A computed minibinder for a DUF2226 domain protein, explained change by change

The target is a DUF2226 domain-containing protein from Euryarchaeota, a group of archaea. The sequence used here may be a single domain of it.

Target sequence: MLLLKNKPLVQNLKSNYVRIEELILEMKEKKLTGFIEVKLKNSKDVLLYNSGKVVKVLRIDHDVHITDKNSVVFDLVRVGAVFSVYEMKENFVKMILFSIENEPMYKNLTTEFIDIRKLMKKLQKDEFNGVIHVYSSDCEGGILMESGLPSESVYVEKDIIEEGAEALENIVRESERRIANVDVFTDKKKK

No binding was measured for this account: the structures and the outcomes alike are computed. The starting binder is a 65-residue minibinder whose two helices both face the target.

Starting binder sequence: MSRSELRRQIRAARRMVDAAREEMENSRESRNSEDARRYRRLYEIALRILPRLIAELLDDDDDDQ

Predicted complex (target, then binder):
């Protein structure tokens, strides 16, 4: 899951120094697109934002799963937390939403058997809306497709984050140089 | 409920949580079991209110003027 931390607004702010309700109000006023990371004693929760509104709440332990905002707020009020806030483009928020809200349309594919270029051509013909997620032990990439066209791409290797056309080129190049896993998620929540 | 009213209720509930917690801890240290039970009950009431108000703030639309 591509939670990008290269645009921090706030890092490691302890809840004994800031009230969560004031942070929520500030993010609404600034119309945050990105996420608030809530680090609890035994868990990490994410409030995913689009234009100042929470669009999803996630709990990250061994896996990522959707959780309830009331549960997260209840826990942080009782035991406290550490907050971090990151800005992230709307298209990256969409990429995350596609992958967490849907079962993959194609799952457990590898670039050993799949040509990413041919896959993209097929998806272009189909006017596909969704995400191609390409990942290995060393790197991770995402391609957001809207009406069959790649509207956003991101590529992450170690601590380096690339976006756009350069990211797309790297995703394709690395898929040809090594075996990578490919998951394809479709948009089930059309307007 | 307006955002201003919601904020006011959150502040009041926050004060209730903090005060009840402090008195509950003081009662326990002094071994006053009747006061400890009373303040724990108040603390639990406040802890049902405050998180719900904060969660409502998360759902609040940006139509506040």
């Amino acid at each position: 899951m591509l939670l990008l931390k290269n645009k921090p607004l706030v890092q490691n702010l302890k809840s004994n120094y800031v009230r969560i309700e004031e942070l929520i109000l500030e993010m609404k006023e600034k119309k945050l697109t990105g996420f608030i990371e809530v680090k609890l004693k035994n868990s990490k929760d994410v409030l995913l934002y689009n234009s100042g509104k929470v669009v999803k709440v996630l709990r990250i332990d061994h896996d990522v799963h959707i959780t309830d905002k009331n549960s997260v707020v209840f826990d942080l009020v009782r035991v406290g937390a550490v907050f971090s806030v990151y800005e992230m483009k709307e298209n990256f928020v969409k990429m995350i939403l596609f992958s967490i809200e849907n079962e993959p349309m194609y799952k457990n594919l590898t670039t050993e058997f799949i040509d990413i270029r041919k896959l993209m051509k097929k998806l272009q013909k189909d006017e596909f809306n969704g995400v191609i997620h390409v990942y290995s032990s060393d790197c991770e990439g995402g391609i957001l497709m809207e009406s069959g066209l790649p509207s956003e791409s991101v590529y992450v290797e170690k601590d380096i984050i690339e976006e756009g056309a350069e990211a797309l080129e790297n995703i394709v190049r690395e898929s040809e140089r090594r075996i990578a896993n490919v998951d394809v998620f479709t948009d089930k929540k059309k307007k | 409920m307006s955002r201003s009213e919601l904020r006011r209720q959150i502040r009041a509930a926050r004060r209730m949580v903090d005060a009840a917690r402090e008195e509950m801890e003081n009662s326990r240290e002094s071994r006053n079991s009747e006061d400890a039970r009373r303040y724990r009950r108040l603390y639990e009431i406040a802890l049902r209110i405050l998180p719900r108000l904060i969660a409502e703030l998360l759902d609040d639309d940006d139509d506040d003027q």

The site on the target is built mainly from two helices. One supplies Ile20, Glu21, Glu22, Ile24, Leu25 and Lys28; the other supplies Lys69, Asn70, Val73, Phe74 and Val77. Strand residues Leu47, Tyr49, Lys53 and Val54 lie at one edge, and loop residues Arg78 and Val79 at another. It is therefore a greasy surface with charges around it.

In the starting model, the binder's second helix covers most of the greasy part with Leu47, Leu50, Pro51, Ile54, Leu57 and Leu58. Its first helix lies near target Glu21 and Leu25, with Arg14 paired to Glu21. Where the second helix ends, the binder's backbone hydrogen-bonds to target Lys28.

The first trial was Ser33 to Thr, near the start of the binder's second helix. Predicted affinity was essentially unchanged, so the starting design remained the current lead. Neither side chain had a steady contact with the target. Adding one methyl group so far from the interface probably gave the target nothing new to meet.

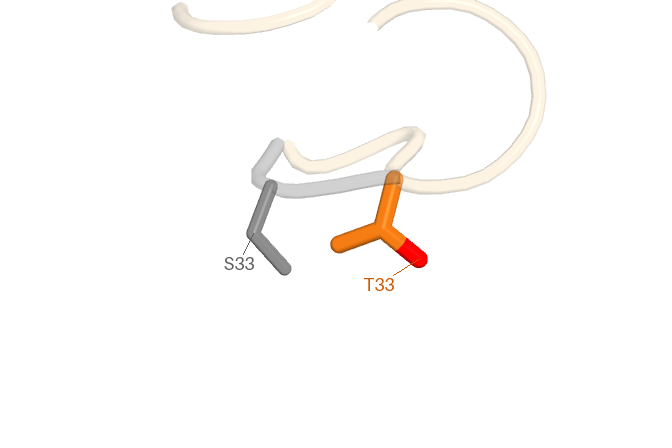
Binder Ser33 (gray) changed to Thr (orange), with no target residue close enough to be drawn in blue. Throughout, dashed lines are the polar contacts of just the one model drawn; the discussion ignores those that don't recur across predictions.

The second trial changed Leu58 to Ile, near the end of the second helix. The modelled interface improved, and this design became the current lead. Leu58 had rested against target Ile24 and Lys69; Ile58 kept both and added target Val54. The two side chains are equally greasy and differ only in shape, so the gain probably reflects a better fit of the branched Ile among these residues.

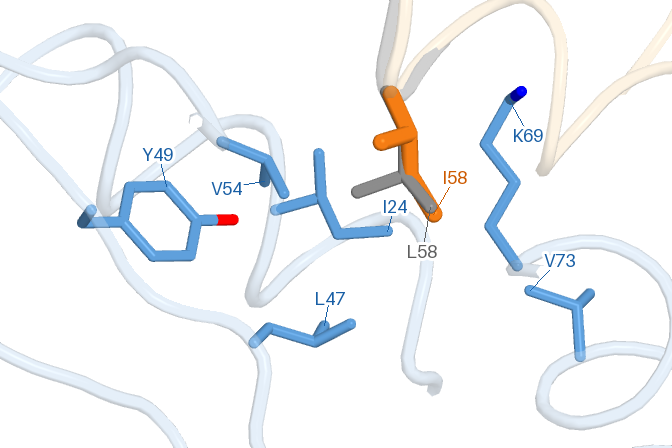
Binder Leu58 to Ile, shown with target Ile24, Leu47, Tyr49, Val54, Lys69 and Val73.

The third trial made two changes together: Arg7 to Leu on the first helix and Ala55 to Val on the second. Predicted affinity increased, and the pair was carried forward. Leu7 met target Leu25, as Arg7 had, but with a greasy side chain instead of a charged one. Val55 kept Ala55's contacts with target Lys69 and Asn70 and reached Val73 as well. Both changes put more greasy surface against greasy neighbors, a likely reason for the gain, though the trial cannot divide the credit between them.

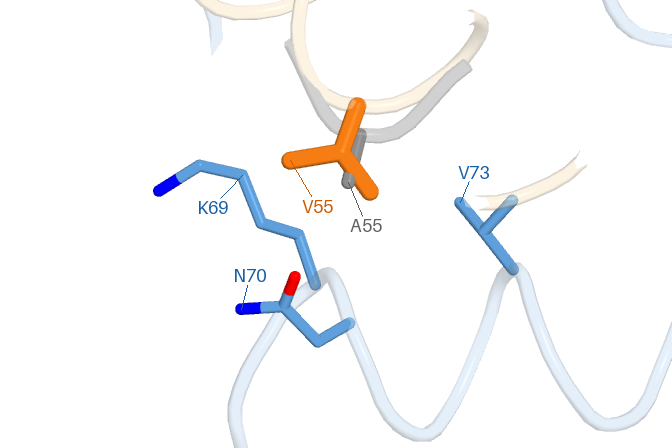
Binder Ala55 to Val, shown with target Lys69, Asn70 and Val73.

The fourth trial returned to that position with Val55 to Arg. The modelled interface deteriorated, and the current lead stayed in place. Arg55 gained a hydrogen bond to target Asn70 but gave up Val73, and the backbone hydrogen bonds from binder residues 57 and 58 to target Lys28 disappeared. A likely reason is that a positive charge is poorly placed beside target Lys69, which is also positive.

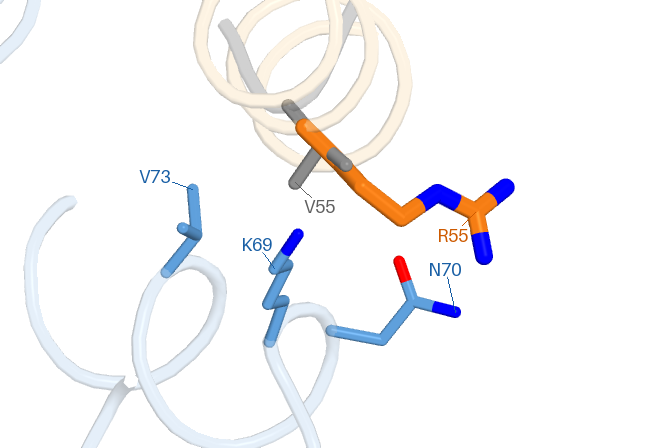
Binder Val55 to Arg, shown with target Lys69, Asn70 and Val73.

The fifth trial was Arg21 to Tyr, on the first helix. It left predicted affinity about where it was, and the change was not kept. Arg21 had only grazed target Val77, and Tyr21 found no steady partner. With so little contact before or after, there was probably little to win or lose.

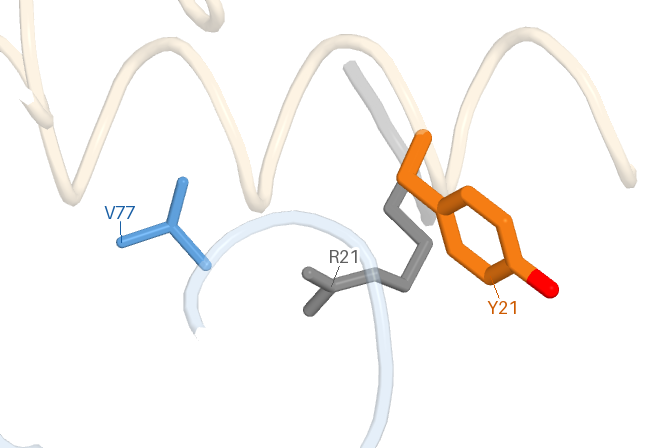
Binder Arg21 to Tyr, shown with target Val77.

The sixth trial put a much larger side chain in the middle of the second helix, Ile54 to Trp. Predicted affinity decreased sharply, and the current lead was retained. Ile54 had sat against target Glu21 and Val73. With Trp54 the model reached no dependable placement of the binder, so there are no new contacts to interpret. Trp is probably too bulky for the space that Ile fills.

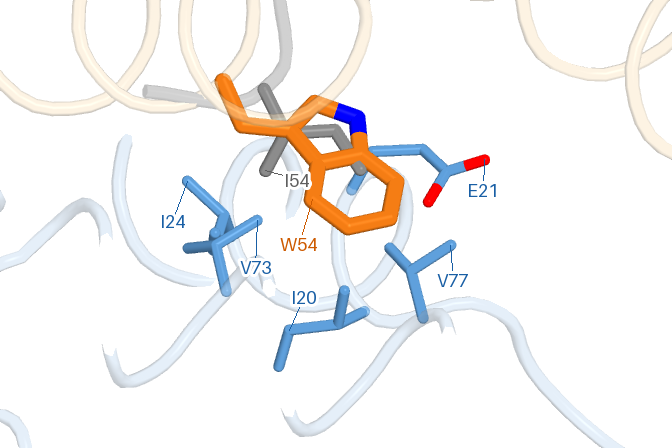
Binder Ile54 to Trp, shown with target Ile20, Glu21, Ile24, Val73 and Val77.

The seventh trial combined Arg14 to Met on the first helix with Ile58 to Leu on the second. The modelled interface deteriorated severely, and neither change was adopted. Arg14 had formed a salt bridge with target Glu21 while lying close to target Arg19, and Ile58 had touched Ile24, Val54 and Lys69. The variant's position on the target could not be modelled reliably. Losing both the charge pair and the better-shaped Ile may have contributed, but the two effects cannot be separated.

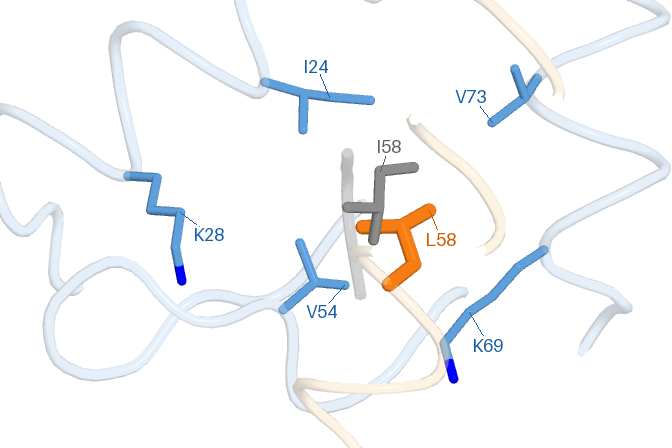
Binder Ile58 to Leu, shown with target Ile24, Lys28, Val54, Lys69 and Val73.

The eighth trial replaced Pro51 with Ala, midway along the second helix. There was no clear shift in predicted affinity, so Pro51 stayed. Ala51 still met target Val73 and Phe74 but no longer Val77. Nearby, binder Arg48 reached Phe74, while Leu50 lost Val77 and the salt bridge between binder Glu44 and target Arg78 was gone. These gains and losses may roughly have cancelled.

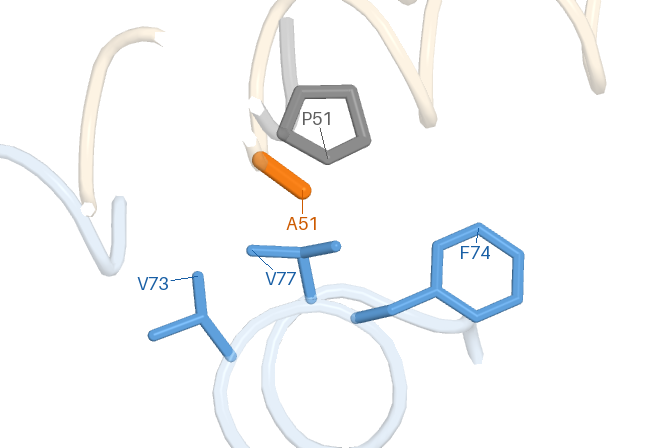
Binder Pro51 to Ala, shown with target Val73, Phe74 and Val77.

The ninth trial changed two neighbors on the second helix, Tyr43 to Leu and Glu44 to Ile. The modelled interface was neither better nor worse to any useful degree, and the current lead held. Tyr43 had made only slight contact with target Arg78, whereas Glu44 had formed a salt bridge with it. Neither replacement touched the target steadily. Elsewhere, binder Arg21 gained a hydrogen bond to the backbone of Arg78 and binder Asp64 a salt bridge with target Lys53, which may have made up for the lost charge pair.

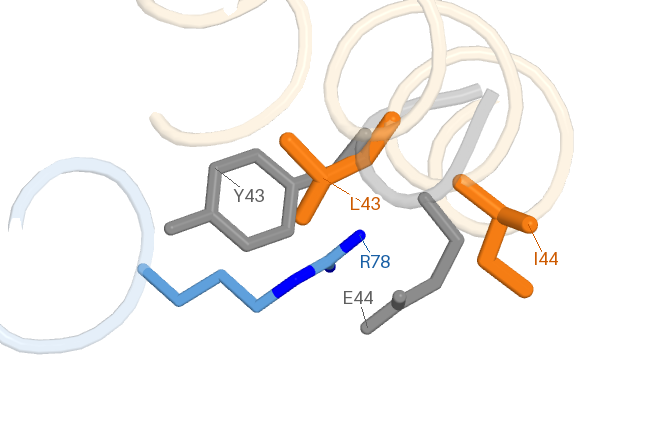
Binder Tyr43 to Leu and Glu44 to Ile, shown with target Arg78.

The tenth trial was Asp60 to Asn, in the loop after the second helix. Predicted affinity barely moved, and Asp60 was kept. The hydrogen bond from this residue to target Lys28 comes from the binder's backbone, and it was present before and after. That probably explains why removing the side chain's negative charge mattered so little.

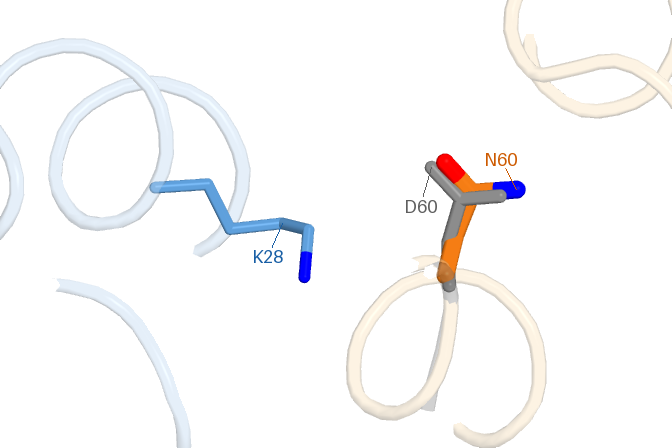
Binder Asp60 to Asn, shown with target Lys28.

The eleventh trial trimmed Arg21 to Ala. Once again the predicted affinity was much the same, and the lead did not change. The faint contact with target Val77 was lost, as was a contact between binder Leu57 and target Glu21. As with Tyr at this position, the result suggests that Arg21 was contributing little in this design.

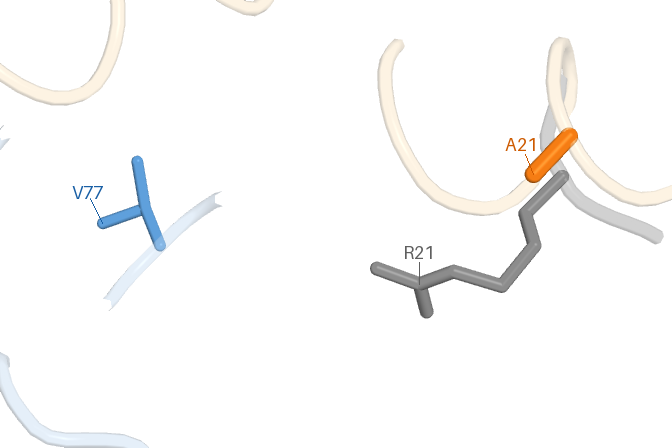
Binder Arg21 to Ala, shown with target Val77.

The twelfth trial paired Arg3 to Glu, near the start of the first helix, with Ile54 to His on the second. Predicted affinity fell by a wide margin, and both changes were dropped. Arg3 had been near target Lys28, a pairing of like charges that Glu would in principle relieve. Ile54 had rested on Glu21 and Val73, where His is more polar and less suited to a greasy neighbor. That may be the cause, but the model gave no trustworthy placement, and the trial does not isolate either change.

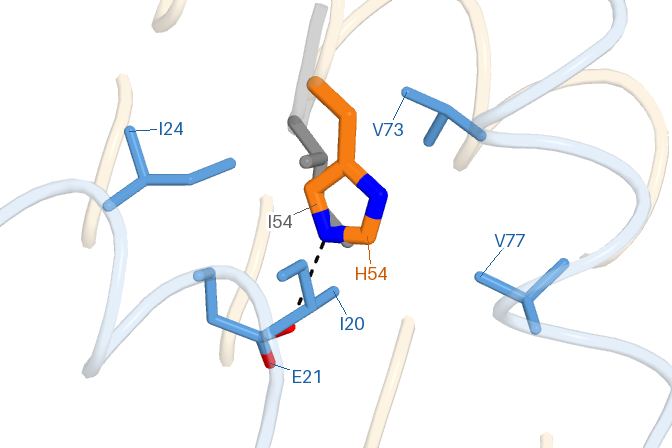
Binder Ile54 to His, shown with target Ile20, Glu21, Ile24, Val73 and Val77.

The thirteenth trial joined Arg14 to Tyr and Ile58 to Lys. The modelled interface was far poorer, and the current lead survived. Arg14's salt bridge with target Glu21 could not be kept by Tyr, and Lys58 would bring a positive charge to a place where Ile had met target Ile24, Val54 and Lys69. Charge beside Lys69 is a plausible problem, although no reliable pose exists to confirm it and the two changes came together.

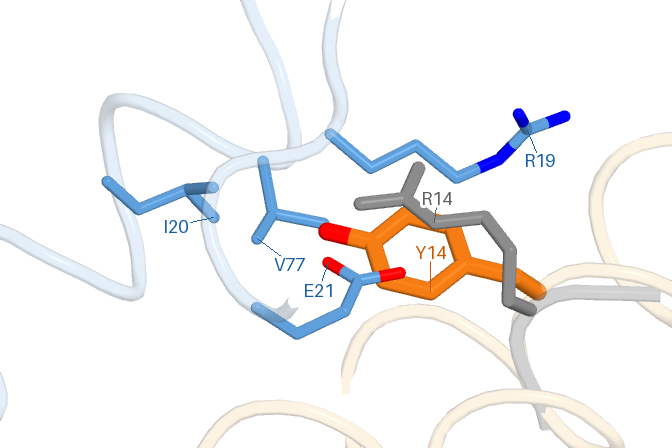
Binder Arg14 to Tyr, with the variant laid onto the earlier design's pose, shown with target Arg19, Ile20, Glu21 and Val77.

The fourteenth trial changed Arg3 to Lys and Leu57 to Tyr. Predicted affinity dropped heavily, and neither was carried forward. Lys3 stayed close to target Lys28 with the same charge as Arg3. Tyr57 touched target Leu25 and Lys28, but lost Leu57's contacts with Glu21 and Ile24 and its backbone hydrogen bond to Lys28. Residue 58 lost its own backbone bond to Lys28 too. The larger, more polar Tyr probably suits this spot less well than Leu, yet new contacts from binder Arg11 and Arg14 to the target's glutamates also appeared, and the contacts do not fully explain so large a fall.

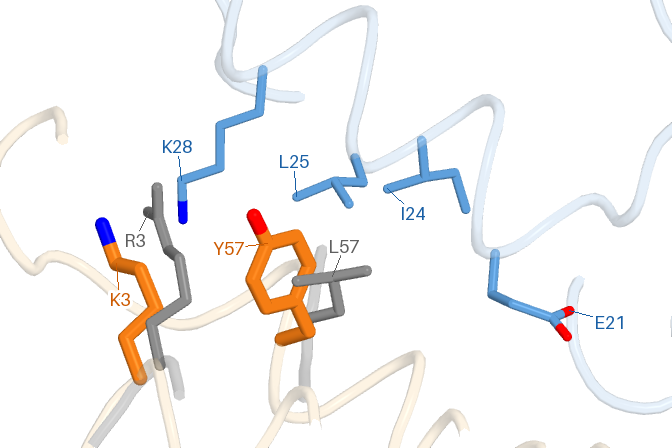
Binder Arg3 to Lys and Leu57 to Tyr, shown with target Glu21, Ile24, Leu25 and Lys28.

The fifteenth trial made two changes on the first helix, Arg14 to Gln and Arg21 to Tyr. The modelled interface improved, and this pair defined a new current lead. Gln14 had no steady contact, so Arg14's salt bridge with target Glu21 was lost, but so was its closeness to the like-charged Arg19. Binder Arg11 now formed salt bridges with Glu21 and Glu22, and Tyr21 settled against target Val79. Relief from the repulsion at Arg19 may have helped; the share owed to each change remains unknown.

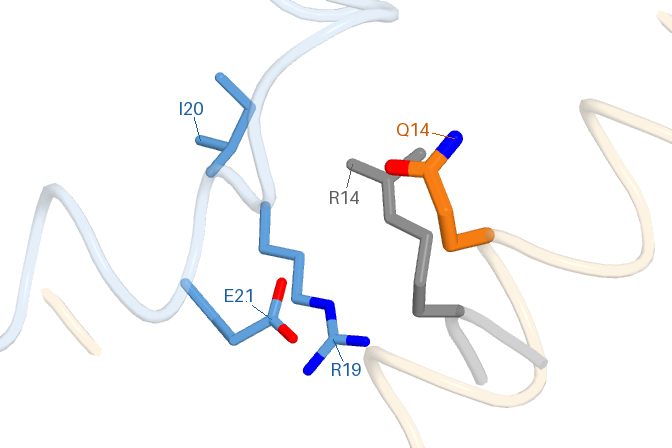
Binder Arg14 to Gln, shown with target Arg19, Ile20 and Glu21.

The sixteenth trial repeated Pro51 to Ala, now on this newer lead. This time predicted affinity increased, and Ala51 was carried forward. It again kept target Val73 and Phe74 while losing Val77. Around it, binder Leu47 met Arg78, Arg48 met Phe74 and Ile54 met Glu21. The smaller side chain may have let its neighbors sit closer, with a benefit that depends on the rest of the design.

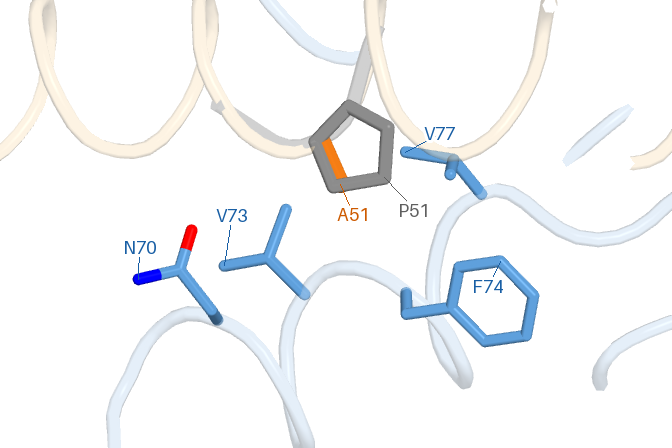
Binder Pro51 to Ala, shown with target Asn70, Val73, Phe74 and Val77.

The seventeenth trial changed Leu47 to Glu, on the second helix. Predicted affinity decreased, and Leu47 was retained. Leu47 had lain against target Phe74, Val77 and Arg78; Glu47 kept Phe74 and Arg78 but lost Val77. A charged side chain is probably a poor match for Phe74 and Val77, even with the positive Arg78 nearby.

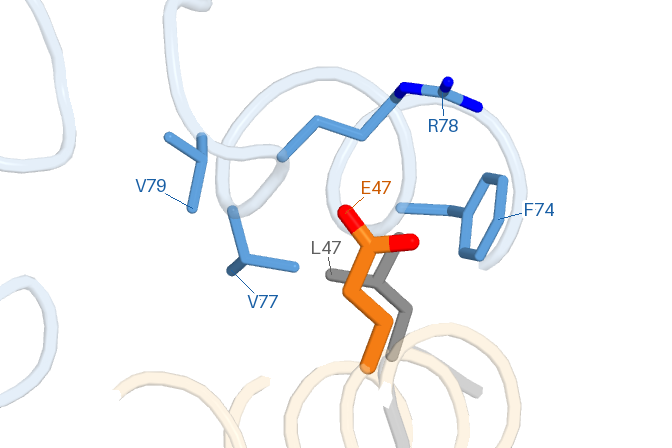
Binder Leu47 to Glu, shown with target Phe74, Val77, Arg78 and Val79.

The best design overall was therefore the one from the sixteenth trial, carrying Leu7, Gln14, Tyr21, Ala51, Val55 and Ile58. Its predicted affinity is far higher than that of the starting binder, and its modelled interface is well defined.

Final binder sequence: MSRSELLRQIRAAQRMVDAAYEEMENSRESRNSEDARRYRRLYEIALRILARLIVELIDDDDDDQ

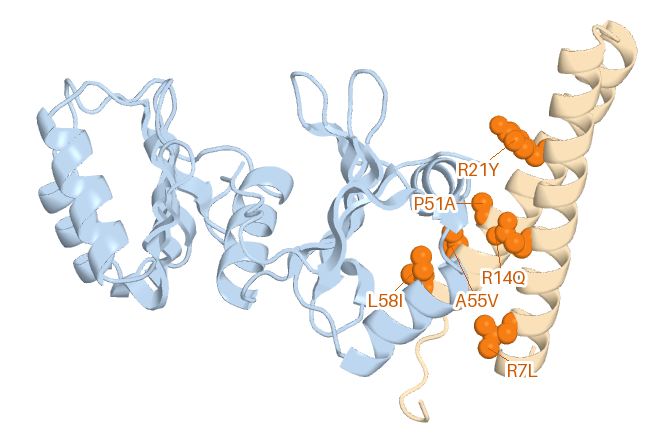
The whole final complex, with the target in pale blue, the binder in pale orange and the side chains that differ from the start as orange spheres.

What this target wants, according to the predictions, is a greasy second helix with side chains of the right size. Positions 47, 54, 55, 57 and 58 carry much of it. They favor Leu at 47, facing target Phe74 and Val77; Ile at 54, against Ile20 and Val73; Val at 55, beside Val73; Leu at 57, near Ile24 and Leu25; and Ile at 58, against Ile24 and Val54. Charge was unfavorable at 47 and 55, and Trp at 54. The evidence against His at 54, Tyr at 57, and Leu or Lys at 58 comes from paired changes, so it is less certain. Position 51 tolerates the small Ala, which helped only in the later design.

On the first helix, the predictions favor Leu7 against target Leu25, and Arg11 paired with Glu21 and Glu22. Gln14 and Tyr21 did well together, but their separate worth is unproven; Tyr21 alone made no difference in the earlier design. The backbone bonds to target Lys28 at the end of the second helix seem worth preserving, and Asp or Asn at position 60 allows that equally. Above all, the predictions advise against placing positive charge beside target Lys69, or trading a well-fitted greasy side chain for a polar or oversized one.